# A nanobody against the chaperone Skp

A glutamate sits in the middle of a helical stretch of our target, its charged side chain surrounded by largely hydrophobic neighbors. The target is Skp (OmpH) from Hirschia, a member of a family of chaperones for outer membrane proteins, and the binder is a nanobody of 118 residues.

Here is the target: MSLKKLIVAFSTLFLLSPAVMQATAQTNVIVIDQAKIMTQSKAGKDVTKKLNNIAEQINKELKPSADSLQAEGQSLQTTLAPLNQNAIAQDKALVTRIQNFEKRRVELQKTQQKRAAELELTRRDAWQKFFVALEPALQAAITETSADIVIDRSSTIHTGEGVDQTDLIISKLDASTPTISVTKQSLPVPKN

Here is the starting nanobody: QVQLQESGGGLVQPGGSLRLSCIASGRTSSIAIMGWFRQVPGKERTFVSGILLLLGFTYYVNSVKGRFTISRDRAKNTVYLQMNSLKPEDTAVYYCAAVDSSGKNTYWGQGTQVTVSS

Structure prediction before any mutation:
């Protein structure tokens, strides 16, 4: 091999090698839309459906008491409107009826507060289980895409095509965990 | 394989504090969830606290909420359990646990004894 051929060969390798090496230094950033994962995944839809069913069941259970109490309140308002305090105080049956109405109102309010708190605990527990299921799906998507940085879409001003990997994560979550167990949370009965 | 090593257990008086550490080694890049369980002799191992390593959400059994704090240092592959206001009922062997990204494999440490002496 002549010295001139060796010099040309080295020059050619040098010119090609630096450009290729410089092109590989990019940081890989992906964007995910956590809100979309929660609303459009099978698991997220399942949580929402089950929580809505529990909320409807609570409303059905409380409605008879709420309607009865409202009707009694309207009846008492009508009965009391023409009466002064002396007339009310002298009518023992009416005084008892008022006291019973107030007791029922307080008890319903306590029950409503208890059921609302139970629903909120149930909601929190269900979404906590959802995020437990999401974590490994997110890790798998990071590995598959070789992502260096993951940013939530709500924290971005602009995202170009090809950086959003939300549907990949939904696909992995749908395959691994299509349903979430929703366990009704109970609180002790309120005391006086 | 993932290996977990706990440290920081010991003897403490009621109302005292301890900080447990768990260092993960081996194929740590596949770990998604870490946490703590405890076991009293003759009883089953029970959940204490957990943390999602990416999302950072923390979980506690009700009996330790407000007293125990789990945290992570991802650079060191370490989770911590800060245990404050310790009670005799907290006496147990504490085990570090890890779940991989498949959700199917669970790894356990050897345990560290925590004794709250009255």
């Amino acid at each position: 091999m002549s010295l001139k051929k060796l010099i040309v060969a080295f020059s050619t390798l040098f010119l090609l090698s630096p450009a290729v090496m410089q092109a590989t230094a990019q940081t890989n950033v992906i964007v995910i839309d956590q809100a979309k994962i929660m609303t459009q995944s099978k698991a997220g839809k399942d949580v929402t459906k089950k929580l809505n069913n529990i909320a409807e069941q609570i409303n059905k259970e409380l409605k008879p008491s709420a309607d009865s109490l409202q009707a009694e309140g309207q009846s008492l308002q009508t009965t009391l409107a023409p009466l002064n305090q002396n007339a009310i105080a002298q009518d023992k049956a009416l005084v008892t009826r008022i006291q019973n109405f107030e007791k029922r109102r307080v008890e319903l309010q306590k029950t409503q507060q208890k059921r609302a708190a139970e629903l909120e605990l149930t909601r929190r527990d269900a979404w906590q289980k959802f995020f437990v299921a999401l974590e490994p799906a997110l890790q798998a998507a990071i590995t598959e895409t070789s992502a260096d940085i993951v940013i939530d879409r709500s924290s971005t001003i602009h995202t170009g095509e090809g950086v959003d990997q939300t549907d990949l994560i939904i696909s992995k979550l749908d395959a691994s965990t299509p349903t979430i167990s929703v366990t009704k949370q109970s609180l002790p009965v309120p005391k006086n | 394989q993932v290996q977990l090593q706990e440290s920081g257990g010991g003897l403490v008086q009621p109302g005292g504090s301890l900080r447990l550490s768990c260092i993960a080694s081996g194929r740590t890049s596949s770990i998604a969830i870490m946490g703590w369980f405890r076991q009293v002799p003759g009883k089953e191992r029970t959940f204490v606290s957990g943390i999602l390593l990416l999302l950072g959400f923390t979980y506690y059994v009700n009996s330790v909420k407000g007293r125990f704090t789990i945290s992570r240092d991802r650079a060191k592959n370490t989770v911590y359990l800060q245990m404050n206001s310790l009670k005799p009922e907290d006496t147990a062997v504490y085990y570090c646990a890890a779940v991989d990204s498949s959700g199917k494999n669970t790894y356990w440490g050897q345990g560290t004894q925590v004794t709250v002496s009255s």

All the complexes we look at are models, and the binding outcomes are predicted from them rather than measured. Numbering is sequential along each chain, with no antibody scheme.

Our glutamate is E135. At the start, the binder's CDR2 leucines L53, L54 and L55 make backbone hydrogen bonds to it, while L52 packs against it. Nearby, the binder's F57 rests on target F131, and A32 on target P136. Each design mutates the working design, the best one so far, and is compared with it.

## Y59N

With Y59N, predicted binding is much weaker. This CDR2 tyrosine hydrogen-bonds to the backbone of target Q128 and packs against Q128 and V132. Asparagine is shorter and has no ring, and the complex can no longer be modeled reliably. In this setting, the tyrosine seems to help hold the nanobody in place, and we keep it.

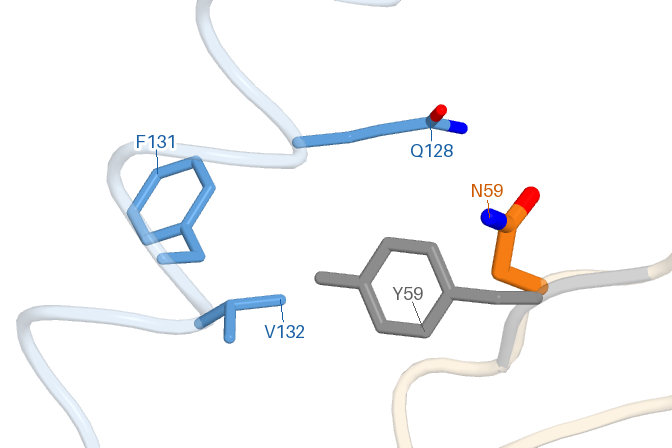
Y59N overlaid on the earlier pose, with the old side chain in gray, the new one in orange, and target Q128, F131 and V132 in blue. Dashes in these pictures mark polar contacts in a single prediction; a bond that most other predictions lack is treated as absent in the text.

## Y59D

Y59D is computed to be strongly unfavorable. Aspartate gives up the same reach toward target Q128 and V132 and adds a negative charge, and again no dependable pose emerges. Since neutral asparagine fares similarly, charge alone is an unlikely explanation. The starting design stays.

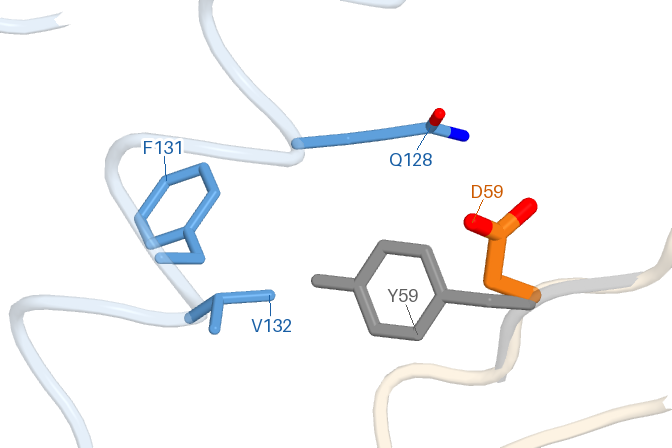
Y59D overlaid on the earlier pose, beside target Q128, F131 and V132.

## S101M

Over in CDR3, S101M makes predicted binding far weaker. The serine lies against target Q139, whereas the methionine design has no clear placement. A long, nonpolar side chain may be a poor partner for that polar spot, so we leave it behind.

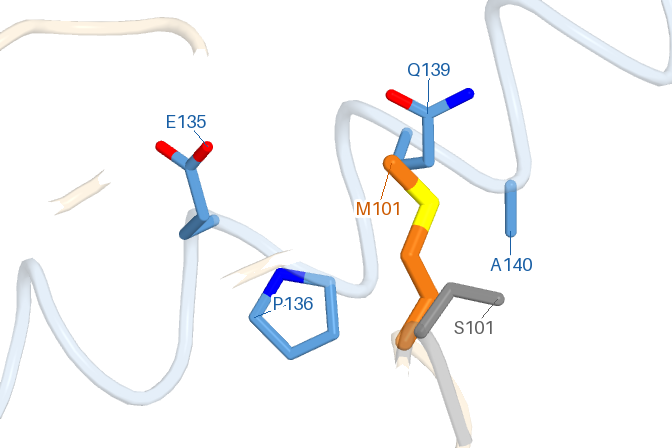
S101M overlaid on the earlier pose, near target E135, P136, Q139 and A140.

## L52G

For L52G, predicted binding is stronger. The CDR2 leucine packs against target F131, V132 and E135, while glycine only grazes E135. The binder also loses the hydrogen bond from L53 and the contacts of L54 with target Q139 and I142.

So where is the gain? The binder's I33, in CDR1, now settles against target V132, E135 and P136. Removing the leucine plausibly makes room for a better fit, which reminds us that a residue with many contacts can still be in the way. This becomes the working design.

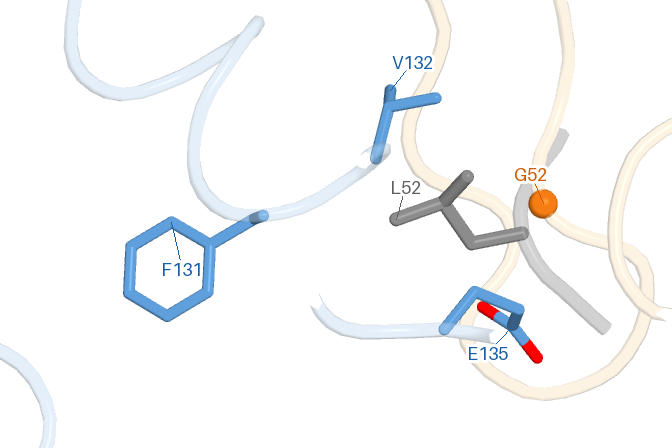
L52G beside target F131, V132 and E135.

## L55N

L55N is computed to be highly unfavorable. In the working design, this CDR2 leucine packs against target E135 and L138, and its backbone hydrogen-bonds to E135. With asparagine, the pose becomes uncertain. A polar amide is probably a poor substitute against the hydrophobic L138, and the leucine stays.

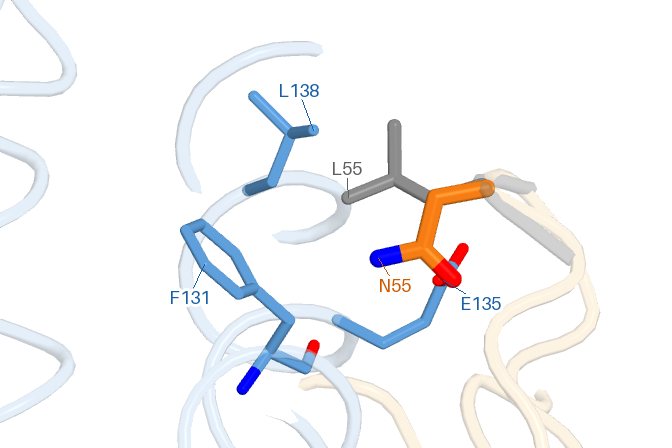
L55N overlaid on the earlier pose, near target F131, E135 and L138.

## S30K

S30K leaves predicted binding about the same. Neither serine nor lysine at this CDR1 position keeps a lasting contact with the target, so the added charge has no evident partner. We keep the serine.

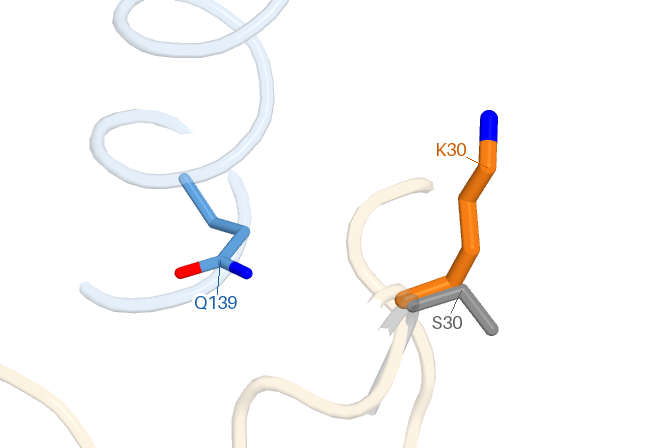
S30K with target Q139.

## Y59F

Predicted binding is much weaker with Y59F. In the working design, which now carries G52, the tyrosine both packs against and hydrogen-bonds to target D125 and K129. Phenylalanine keeps the ring but lacks the hydroxyl, and no reliable pose results. A ring alone appears insufficient beside these charged residues, so we retain Y59.

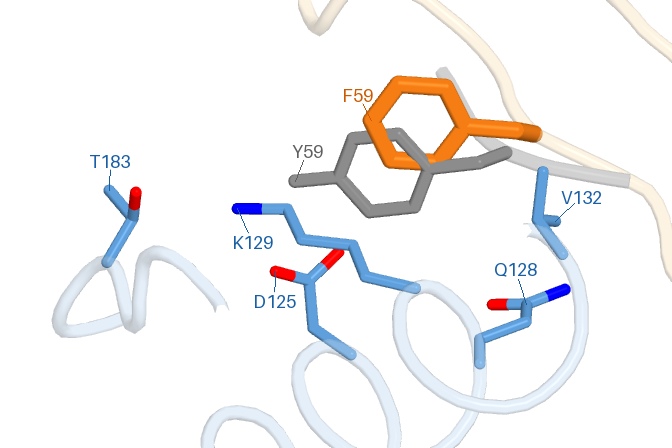
Y59F near target D125, Q128, K129, V132 and T183.

## L53I

L53I is computed to be roughly neutral. This CDR2 leucine only brushes target E135; isoleucine brushes E135 and Q139, and the binder's L54 regains its contact with Q139. Swapping such similar side chains at a marginal contact seems to matter little, and we do not adopt it.

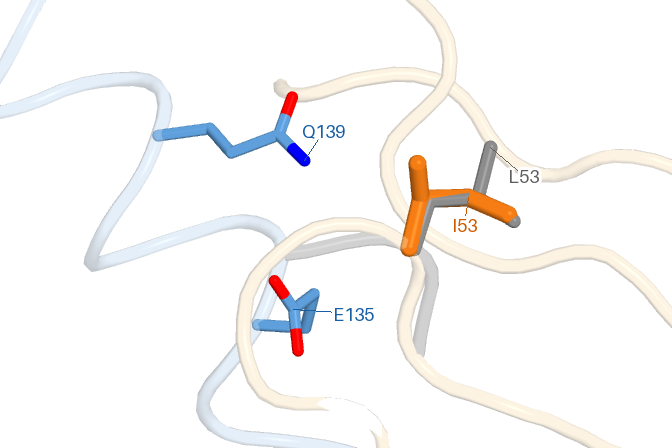
L53I beside target E135 and Q139.

## S101D

S101D is computed to be favorable. Serine at this CDR3 position now packs against target Q139 and A140, and aspartate does the same, so the contacts do not explain the gain. A short, polar side chain may suit the glutamine's surroundings better than methionine does, but no new hydrogen bond or salt bridge appears. The working design now carries L52G+S101D.

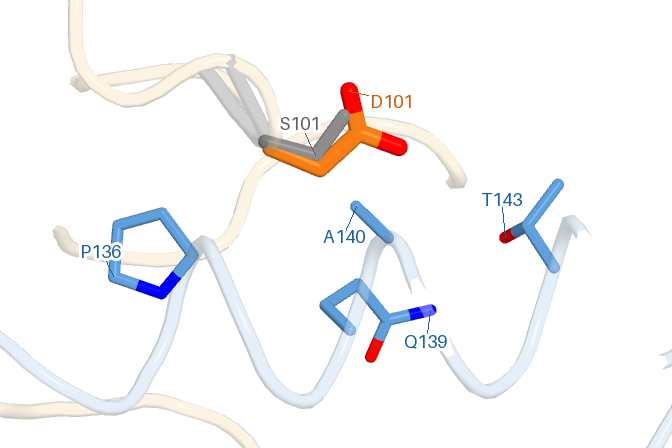
S101D near target P136, Q139, A140 and T143.

## T58N

With T58N, predicted binding is essentially unchanged. Threonine and asparagine are both small and polar, and at this CDR2 position both merely skim target Q128 and V132. We stay with threonine.

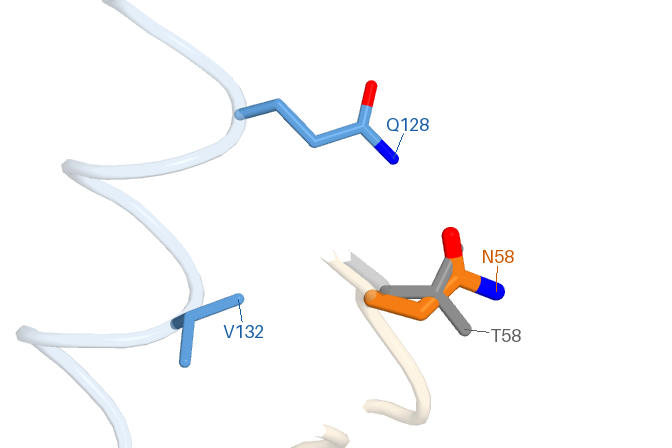
T58N beside target Q128 and V132.

## F57Y+Y59N

Together, F57Y+Y59N give stronger predicted binding. The new tyrosine at binder position 57 rests on target F131, as phenylalanine did. N59 keeps contact with target K129 but gives up the packing on D125 and the hydrogen bonds to both. The binder's L55 also stops packing against E135.

Remember that Y59N alone is strongly unfavorable in the starting design. Here it comes with F57Y, in a binder that already has G52 and D101, and any of these could change its effect. The contacts offer no clear reason for the gain, and neither mutation can take the credit alone. Both enter the working design.

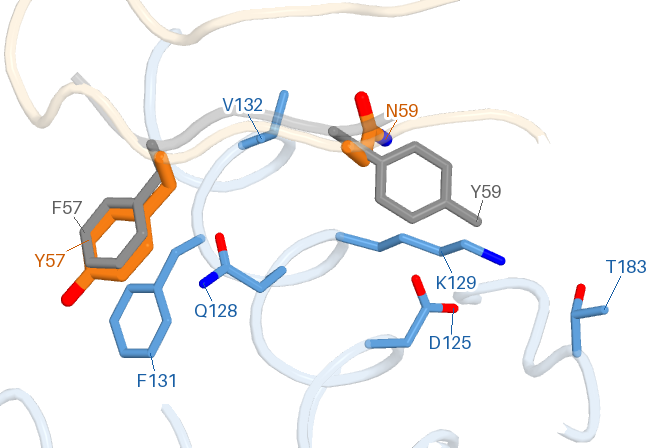
F57Y+Y59N near target D125, Q128, K129, F131, V132 and T183.

## L55F

L55F makes predicted binding far weaker. Phenylalanine preserves the leucine's backbone hydrogen bond to target E135 and its contact with L138, and adds packing against E135. The binder's Y57 and N59 even pick up target V132.

More contacts, then, need not mean a better design. Taken with the asparagine result, this suggests that the site prefers leucine's size and shape as well as its nonpolar character. We keep L55.

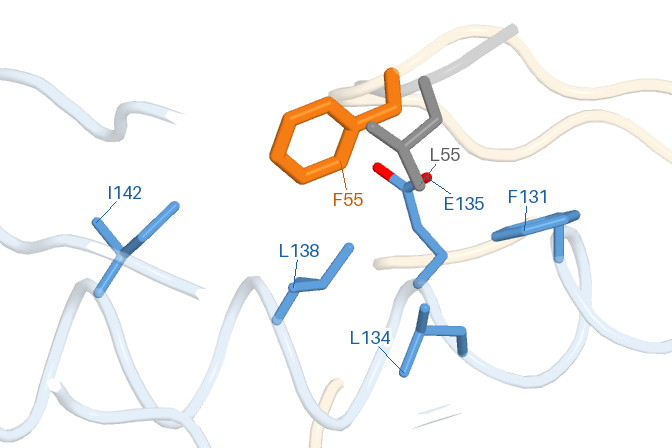
L55F among target F131, L134, E135, L138 and I142.

## I31V+D101E

The pair I31V+D101E is computed to be about neutral. In CDR1, valine just grazes target Q139, as isoleucine does. In CDR3, aspartate by now packs only against target A140, while the longer glutamate also reaches Q139 and hydrogen-bonds to T143. Either acid seems acceptable, although the pairing hides their separate effects. The working design stays as it is.

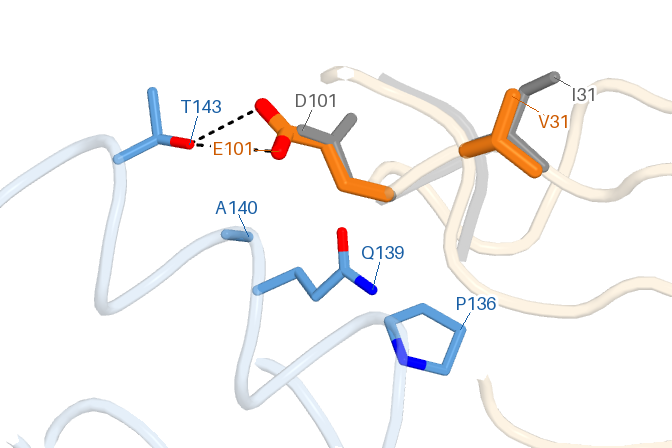
I31V+D101E near target P136, Q139, A140 and T143.

## L53Y+L54V

For L53Y+L54V, predicted binding is much weaker. In CDR2, Y53 makes a backbone hydrogen bond to target E135 where leucine only brushed the surface. V54 keeps its own backbone bond but no longer reaches target L138. Elsewhere in the binder, L55 gains packing against E135 and I33 loses it. The lost hydrophobic contact with L138 is a plausible cost, though the bulky tyrosine could also be responsible. We take neither mutation.

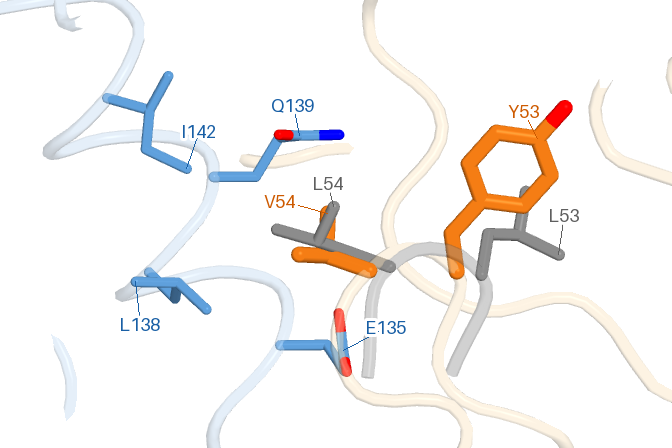
L53Y+L54V beside target E135, L138, Q139 and I142.

## S102T

S102T makes no appreciable difference to predicted binding. Both side chains at this CDR3 position sit at the fringe of target P136 and S176, where an extra methyl group apparently adds little. The serine remains.

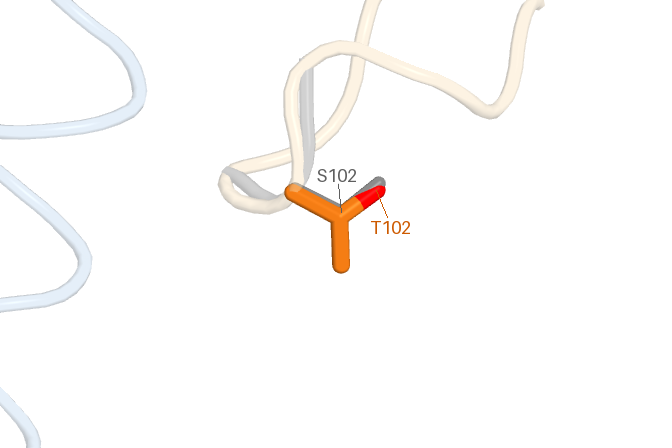
S102T, with no target residue near enough to be drawn.

## L54H+G56R

L54H+G56R is computed to be strongly unfavorable. Before the change, the binder's L54 packs against target L138 and bonds through its backbone to E135, which G56 only just touches. Afterward, the model finds no trustworthy pose. Histidine may suit L138 poorly, or arginine may crowd the loop or restrict a backbone that glycine leaves flexible. We cannot separate these possibilities, and we keep both original residues.

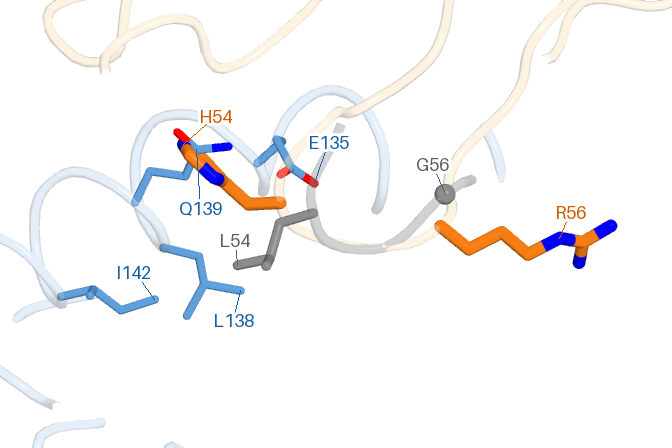
L54H+G56R overlaid on the earlier pose, near target E135, L138, Q139 and I142.

## What this target wants

Our best design carries L52G+F57Y+Y59N+S101D. Its predicted binding is much stronger than that of the starting nanobody, and its interface is modeled with confidence.

Here is its sequence: QVQLQESGGGLVQPGGSLRLSCIASGRTSSIAIMGWFRQVPGKERTFVSGIGLLLGYTNYVNSVKGRFTISRDRAKNTVYLQMNSLKPEDTAVYYCAAVDDSGKNTYWGQGTQVTVSS

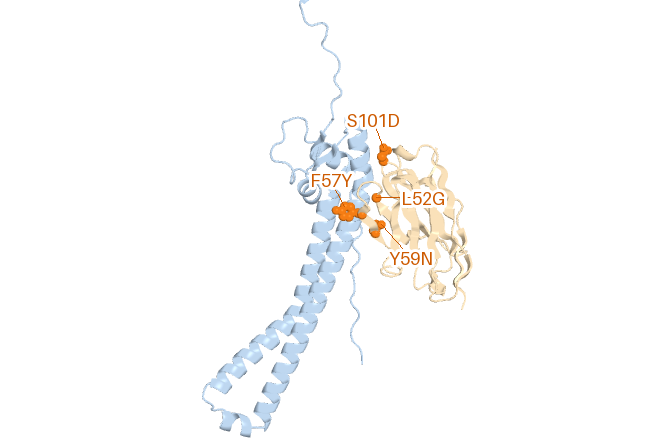
The final complex, with the target in pale blue, the binder in pale orange, and the side chains that differ from the start as orange spheres.

The predictions favor a binder built around target E135, with backbone hydrogen bonds from binder positions 54 and 55 and leucines at both to cover target L138. They favor glycine at 52, apparently so that I33 can join A32 against the helix around target P136. An aromatic ring at 57 lies on target F131 in every working design, and a small acidic residue is favored at 101, beside target A140.

Around that core, the final model shows polar contacts that the mutations do not test directly. The binder's T58 hydrogen-bonds to the backbone of target Q128, and K104 to that of A175. In the framework, K65 forms a salt bridge with target D125, and both K65 and N62 hydrogen-bond to target Q185.

Binder position 59, beside target K129, depends on context: tyrosine is preferred in the earlier designs, and asparagine is favored only in the later combination with Y57. The changes tried at 30, 58 and 102 matter little. The predictions argue against asparagine or phenylalanine at 55, methionine at 101, aspartate or phenylalanine at 59, and the paired mutations that replace L54. Above all, they favor keeping the two leucines against L138 and leaving room beside E135.